The target is bacterial N-acetylglutamate synthase.

Target sequence: MKINLNNKRFTSISNTNNAEVSSATIFRYYQKQNVVWASYNGGQIVQGHLIGKIVNDHLEFVYHHINLNNEIMTGECKSYPEITIGGKILLKEFWKWTCKDHSSGESTLLEM

Starting binder: MSIREELREFLYDVIEVAVAEGQTLEQVLQIVREILQNYGEPEERFEESKEFVRETYNRFKAQQ

Modelled complex:
């Protein structure tokens, strides 16, 4: 599957309890060749950024953001794109915090 | 496509994915409520959307 995330917007529709992103968070993705980056904000997120690369048929990235408690949060993520019946991109994400308790979690993002 | 139509199509996709992940109707209603709130829609819009959500949920549930 060829992945093209350039100029796409996403929100989160499902998260484990330890996530800080939500359906109020909007992600704005960009891509050039196999390099991917995005910014995100909304909900508990004041401002966040991620950068990564396409590895085979999935995305691997690091992320960081400032939350409403003025904390710098960091993590790593593997993101697996799928195409919905309606032709939208769904990102199944498996991440872990590299700060605080170093816990892991999962999120599902859907193209807006 | 109008903004309203795009939101309805987005909600349709949201419900499909949530059902596939095993979420209950109550959980899906809450997700839709939050999405509508984040888009600045009044609570009346959520009330008007409940029938659509329930019907769409049941359609996807029946496909499992």
């Amino acid at each position: 599957m060829k992945i093209n995330l350039n100029n796409k917007r996403f929100t989160s529709i499902s998260n484990t309890n330890n996530a800080e992103v939500s359906s109020a968070t909007i992600f704005r993705y960009y891509q050039k060749q196999n390099v991917v980056w995005a910014s995100y904000n909304g909900g508990q997120i004041v401002q966040g950024h991620l950068i990564g690369k396409i590895v085979n048929d999935h995305l691997e990235f690091v992320y960081h953001h400032i939350n409403l408690n003025n904390e710098i949060m960091t993590g790593e993520c593997k993101s697996y794109p799928e195409i919905t019946i309606g032709g939208k991109i769904l990102l199944k994400e498996f991440w872990k915090w590299t700060c605080k308790d170093h816990s892991s979690g999962e999120s599902t993002l859907l193209e807006m | 496509m109008s903004i309203r139509e795009e939101l309805r199509e987005f909600l349709y996709d949201v419900i499909e994915v949530a059902v596939a992940e095993g979420q209950t109707l109550e959980q899906v209603l809450q997700i839709v409520r939050e999405i509508l709130q984040n888009y600045g829609e009044p609570e009346e819009r959520f009330e008007e959307s409940k029938e659509f959500v329930r019907e769409t949920y049941n359609r996807f549930k029946a496909q499992q």

All structures and effects on binding here are a prediction model's presumably sensible guesses, and none was measured.

The first variant changed binder valine 14 to leucine and glutamate 34 to tryptophan, and it came out behind the starting binder in the prediction. Val14 had rested against target Ile13, while Glu34 had only grazed target Ser23. The variant could not be placed reliably, so its contacts offered no explanation.

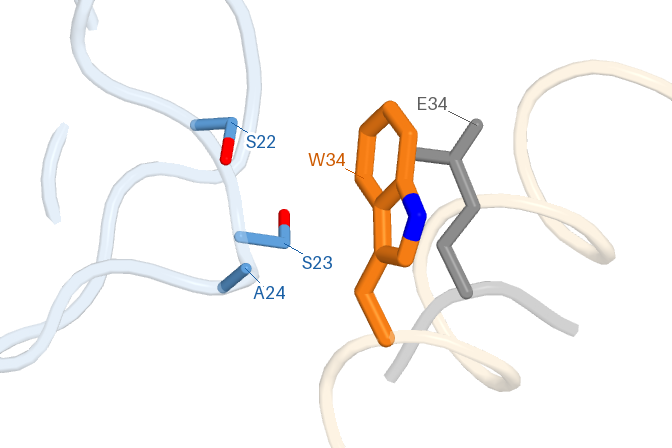
Glutamate 34 to tryptophan, with the old side chain gray, the new one orange, and target Ser22, Ser23 and Ala24 blue. Each close-up shows one of several predicted models, with close polar atoms joined by dashes; the description keeps to bonds found in a majority of the models.

Changing valine 17 to isoleucine, in the binder's first helix, was expected to help. Valine had touched target Ile13 and Leu90; isoleucine touched Ile13 and Leu110, and binder Ile31 picked up target Ser23. The extra carbon probably filled this hydrophobic patch better. This variant became the parent sequence.

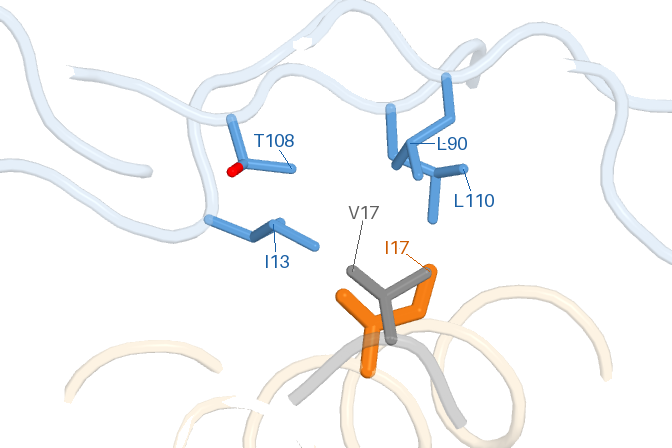
Valine 17 to isoleucine beside target Ile13, Leu90 and Leu110.

Alanine 18 to leucine fell behind the parent sequence in the prediction. Alanine had made no lasting contact, and leucine merely brushed target Ile13 and Ser14. Binder Ile17 gained target Leu90, but binder Gln23 lost its hydrogen bond to the target's Ile13 backbone, and binder Ile31 and Glu34 left target Ser23. The losses apparently outweighed the gain.

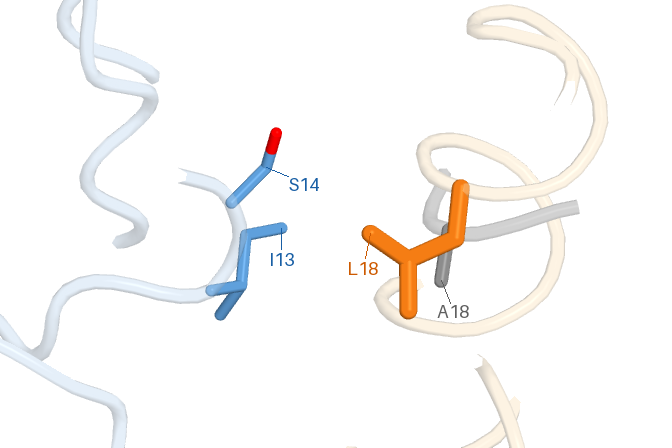
Alanine 18 to leucine near target Ile13 and Ser14.

Phenylalanine 10 to tyrosine with isoleucine 31 to valine came out ahead in the prediction. Phe10 had lain against target Thr11, Leu110 and Met112. Tyrosine traded Thr11 for Glu111 and hydrogen bonded to that residue's backbone, presumably through its added hydroxyl. In the second helix, Val31 kept target Ser23 and added Ile13, while other packing contacts came and went. Neither mutation could be credited alone, and both were carried forward.

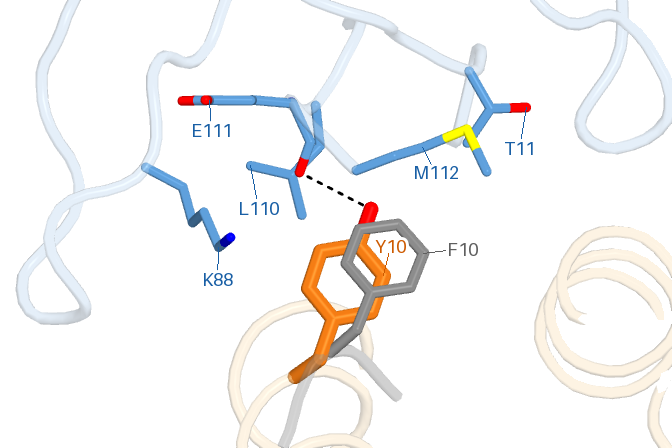
Phenylalanine 10 to tyrosine among target Thr11, Leu110, Glu111 and Met112.

In a binder loop, glutamine 23 to arginine was expected to hurt badly. Glutamine's hydrogen bond to the target's Ile13 backbone gave way to one with target Ser14. That exchange hardly explained so large a drop, though a long, charged side chain may have fitted poorly here.

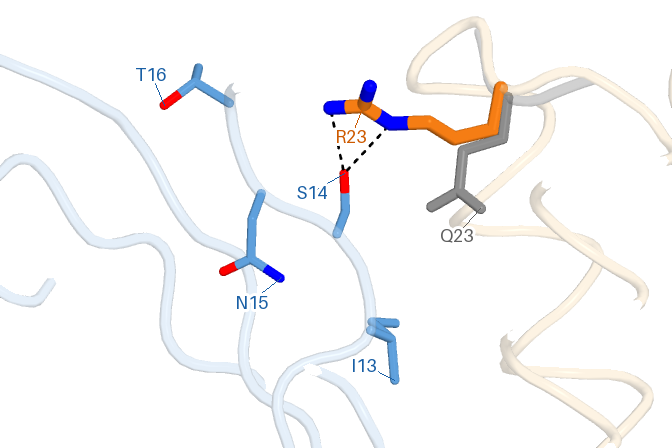
Glutamine 23 to arginine alongside target Ile13, Ser14, Asn15 and Thr16.

The next variant combined glutamate 21 to glutamine with glutamate 47 to glutamine, and the prediction put it behind. Gln21 preserved the hydrogen bonds to target Ser14 and Thr108 but, being neutral, lost the salt bridge to Lys92. Packing also shifted, with binder Ile17 leaving target Leu90. Since position 47, in the third helix, had no stable contact either way, the missing charge at 21 was the likelier cause.

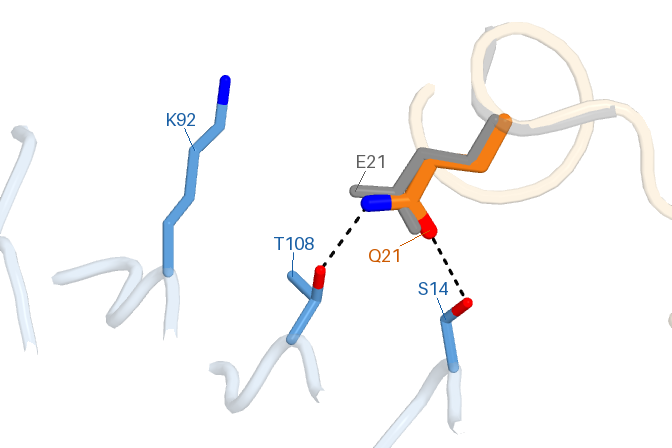
Glutamate 21 to glutamine with target Ser14, Lys92 and Thr108.

Aspartate 13 to leucine together with alanine 18 to leucine was expected to help. Binder Asp13 had scarcely reached target Thr84 and Gly86, whereas leucine settled against Thr84, Lys88 and Leu110. Leu18 now leaned on target Ile13, and binder Gln23 moved its hydrogen bond to target Ser14. Because Leu18 alone had been unfavorable, nonpolar packing from binder position 13 plausibly drove the gain, although the parent sequence had also changed in between. Both leucines were kept.

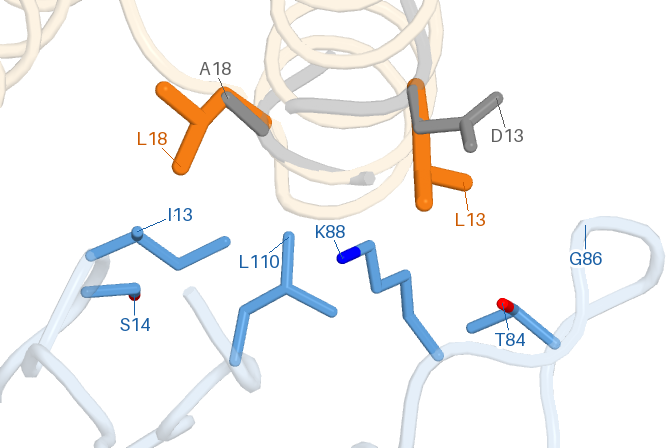
Aspartate 13 to leucine and alanine 18 to leucine near target Ile13, Thr84, Lys88 and Leu110.

With valine 14 to tryptophan and asparagine 38 to leucine, the binder came out far behind in the prediction. Val14 had lightly touched target Ile13 and Leu110, while Asn38 had hydrogen bonded to the target's Ser23 backbone and contacted Ile26. No dependable binding arrangement emerged. Tryptophan's bulk or the loss of asparagine's amide could have been responsible.

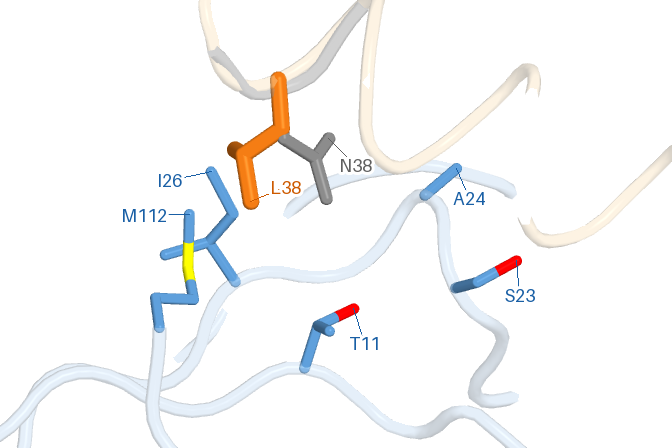
Asparagine 38 to leucine near target Ser23, Ala24 and Ile26, with the variant superimposed on the earlier design's pose.

Tyrosine 10 to phenylalanine plus isoleucine 17 to valine was expected to hurt considerably. Phe10 held on to target Leu110 and Met112 but lost Lys88 and Glu111, including the backbone hydrogen bond. Val17 no longer reached target Leu110. New packing by binder Val14 and Asn38 evidently did not compensate.

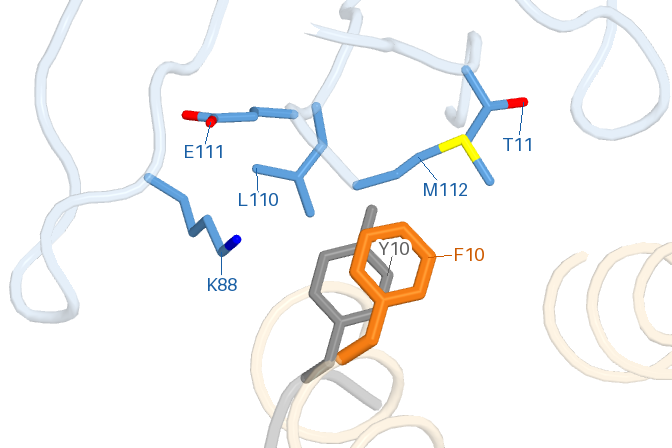
Tyrosine 10 to phenylalanine beside target Lys88, Leu110, Glu111 and Met112.

Glutamine 23 to tyrosine and asparagine 38 to leucine left the design far behind in the prediction. The original hydrogen bonds to target Ser14 and the Ser23 backbone disappeared, and the binder sat differently, with Tyr23 at target His49 and His64 and Leu38 at target Val62 and Glu76. The polar side chains may have helped specify where it docked.

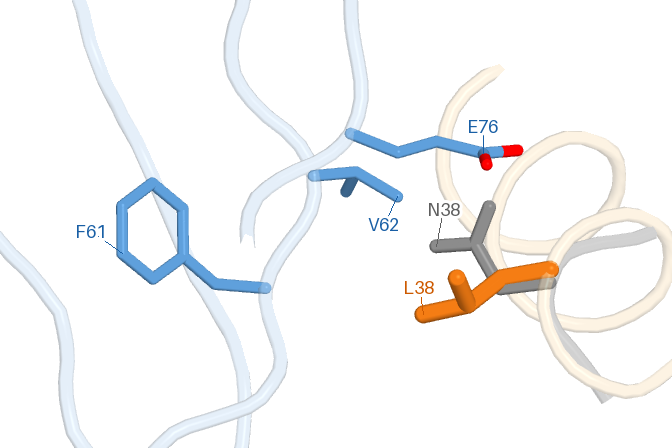
Asparagine 38 to leucine by target Phe61, Val62 and Glu76, with the old binder superimposed on the new pose.

For leucine 18 to phenylalanine with asparagine 38 to serine, the prediction was a large step backward. Leu18 had covered target Ile13, and Asn38 had engaged target Ser23 and Ile26. Phenylalanine may have been too bulky or serine too short, but the variant's placement was too uncertain to tell.

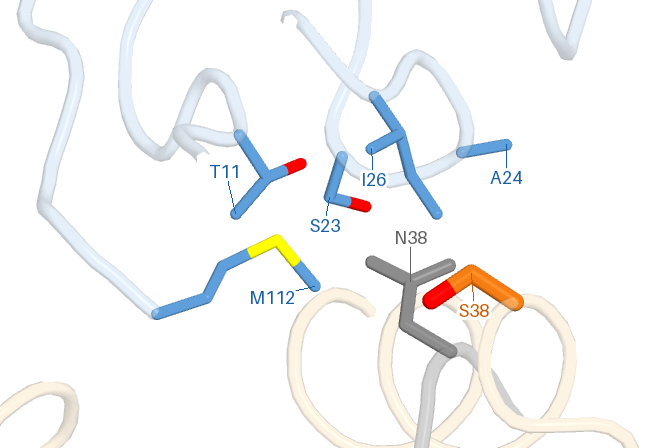
Asparagine 38 to serine near target Ser23, Ala24 and Ile26.

Glutamate 51 to alanine came out about level in the prediction. Neither side chain at this third-helix position touched the target consistently, and the parent sequence stayed as it was.

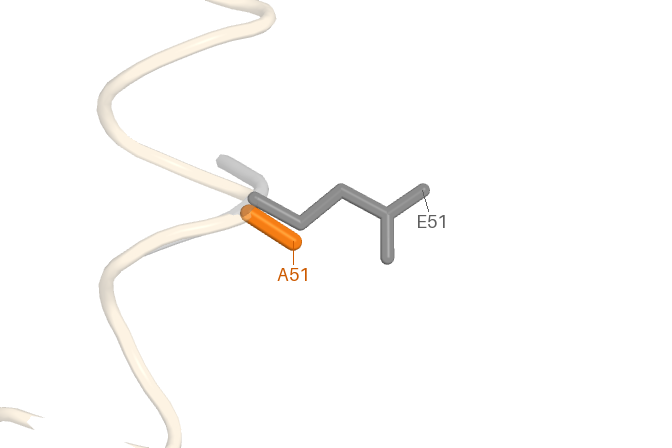
Glutamate 51 to alanine, with no target residue close enough to draw.

A variant carrying leucine 13 to phenylalanine and valine 31 to tyrosine trailed far behind in the prediction. Binder Leu13 had fitted against target Thr84, Lys88 and Leu110, and Val31 against target Ile13. The larger rings may have crowded these sites, though there was no trustworthy complex to inspect.

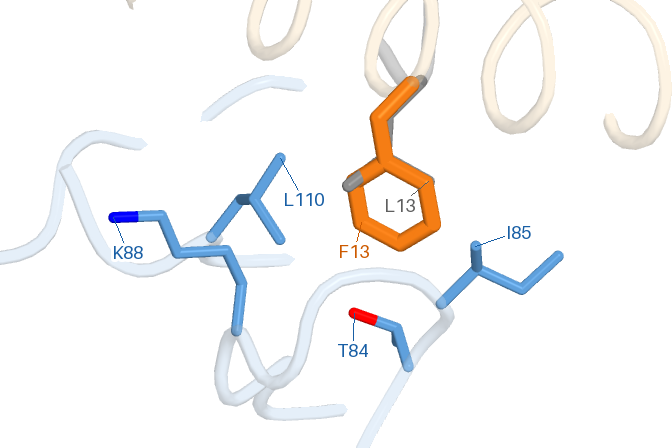
Leucine 13 to phenylalanine among target Thr84, Ile85, Lys88 and Leu110.

Changing leucine 18 to lysine and glutamate 34 to leucine was expected to hurt a great deal. Lys18 still touched target Ile13 and added a hydrogen bond to its backbone. Leu34 lay against target Ser23 and Ala24 but lacked glutamate's hydrogen bond to Ser23. Elsewhere, binder Ile17 lost target Leu110, Glu21 lost its salt bridge to target Lys92, and Gln23 lost target Ser14. The new local contacts seemed to cost more valuable ones.

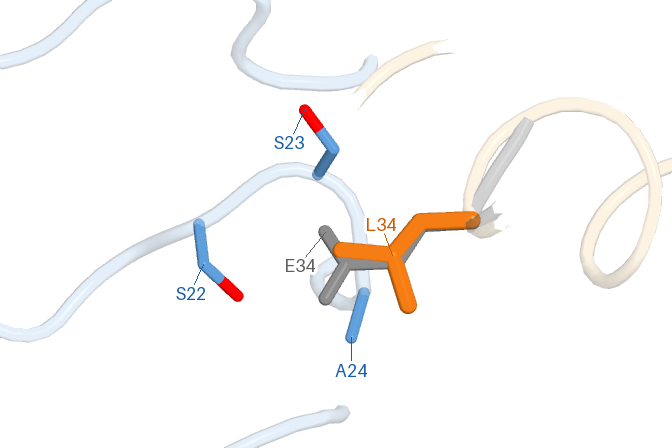
Glutamate 34 to leucine beside target Ser22, Ser23 and Ala24.

Isoleucine 17 to glutamate paired with glutamate 21 to leucine landed far behind in the prediction. Of target Ile13, Leu90 and Leu110, Glu17 retained only Leu90. Leu21 touched target Thr108 but could form neither the hydrogen bonds nor the salt bridge. Both mutations looked mismatched, putting a charge on a hydrophobic patch and a hydrocarbon at a polar site.

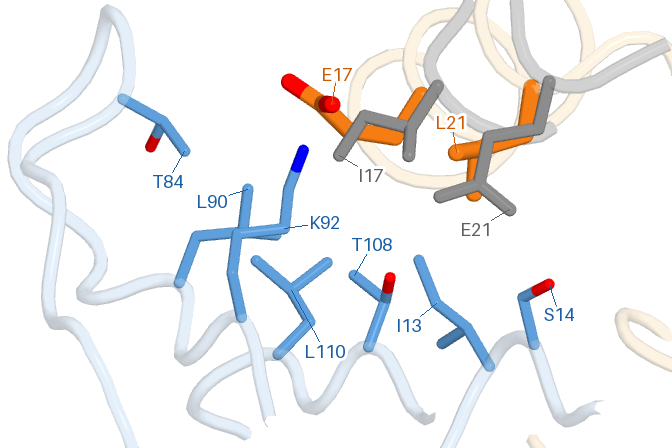
Isoleucine 17 to glutamate and glutamate 21 to leucine facing target Ile13, Ser14, Leu90, Lys92 and Thr108.

Leucine 13 to serine with glutamate 34 to serine was expected to hurt. Binder Ser13 lost the packing against target Thr84, Lys88 and Leu110, whereas Ser34 kept both the contact and the hydrogen bond with target Ser23. That pointed to the missing leucine as the more probable cause.

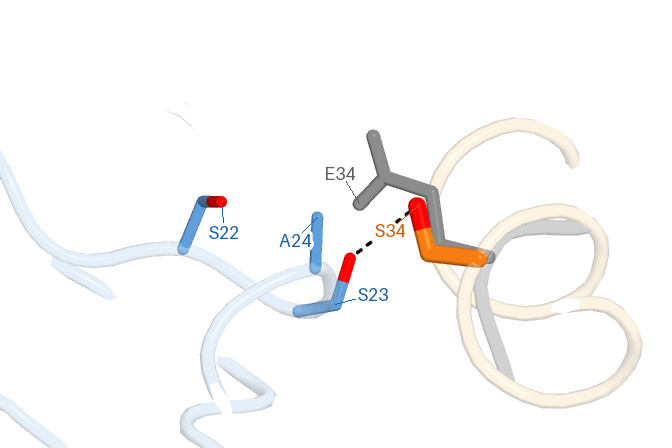
Glutamate 34 to serine next to target Ser22, Ser23 and Ala24.

Mutating leucine 13 to glutamate and isoleucine 17 to valine put the binder far behind in the prediction. Glu13 hydrogen bonded to target Thr84 and the Gly86 backbone but gave up Lys88 and Leu110, and Val17 also lost target Leu110. The added hydrogen bonds apparently could not replace that packing.

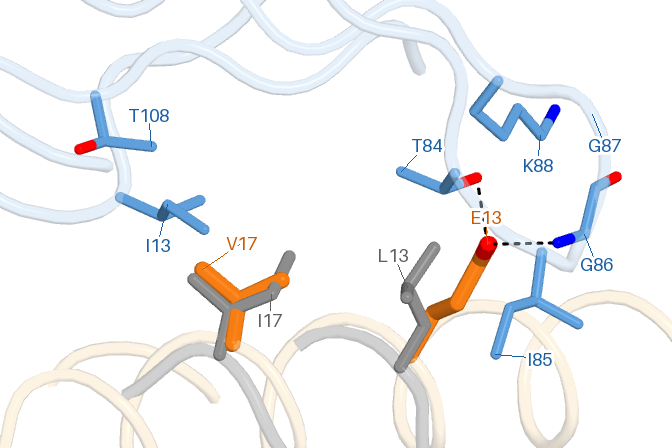
Leucine 13 to glutamate and isoleucine 17 to valine near target Ile13, Thr84, Gly86 and Lys88.

The best design therefore carried phenylalanine 10 to tyrosine, aspartate 13 to leucine, valine 17 to isoleucine, alanine 18 to leucine and isoleucine 31 to valine. It came out far ahead of the starting binder in the prediction, with a confidently modelled interface.

Final binder: MSIREELREYLYLVIEILVAEGQTLEQVLQVVREILQNYGEPEERFEESKEFVRETYNRFKAQQ

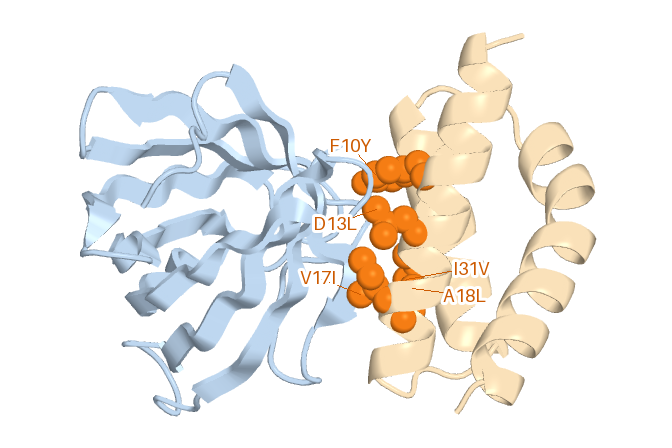
The final complex, with the target pale blue, the binder pale orange and the side chains that differ from the start as orange spheres.

Overall, the predictions favored a first helix that laid a largely nonpolar face across the target's strands. Binder position 13 did best with leucine against target Thr84, Lys88 and Leu110, and position 17 with isoleucine against target Ile13, Leu90 and Leu110. Position 10 suited tyrosine, which combined ring packing with a hydrogen bond to the target's Glu111 backbone. Aliphatic Leu18 and Val31 also covered target Ile13, and binder Tyr39, never varied, rested on target Met112. Only Ile17 was shown to be favorable on its own; the other mutations arrived in pairs.

Around that patch, the predictions preferred polar binder residues: a negatively charged Glu21 for target Lys92, Ser14 and Thr108, Gln23 for target Ser14, and Asn38 plus a hydrogen-bonding side chain at 34 for the target's Ser23 loop. They disfavored arginine at binder position 23 and, with the caveat that these were paired mutations, variants that removed the charge at 21, replaced Asn38, put polar or charged residues at 13, 17 or 18, or introduced aromatic rings at 13, 14, 18, 23, 31 or 34.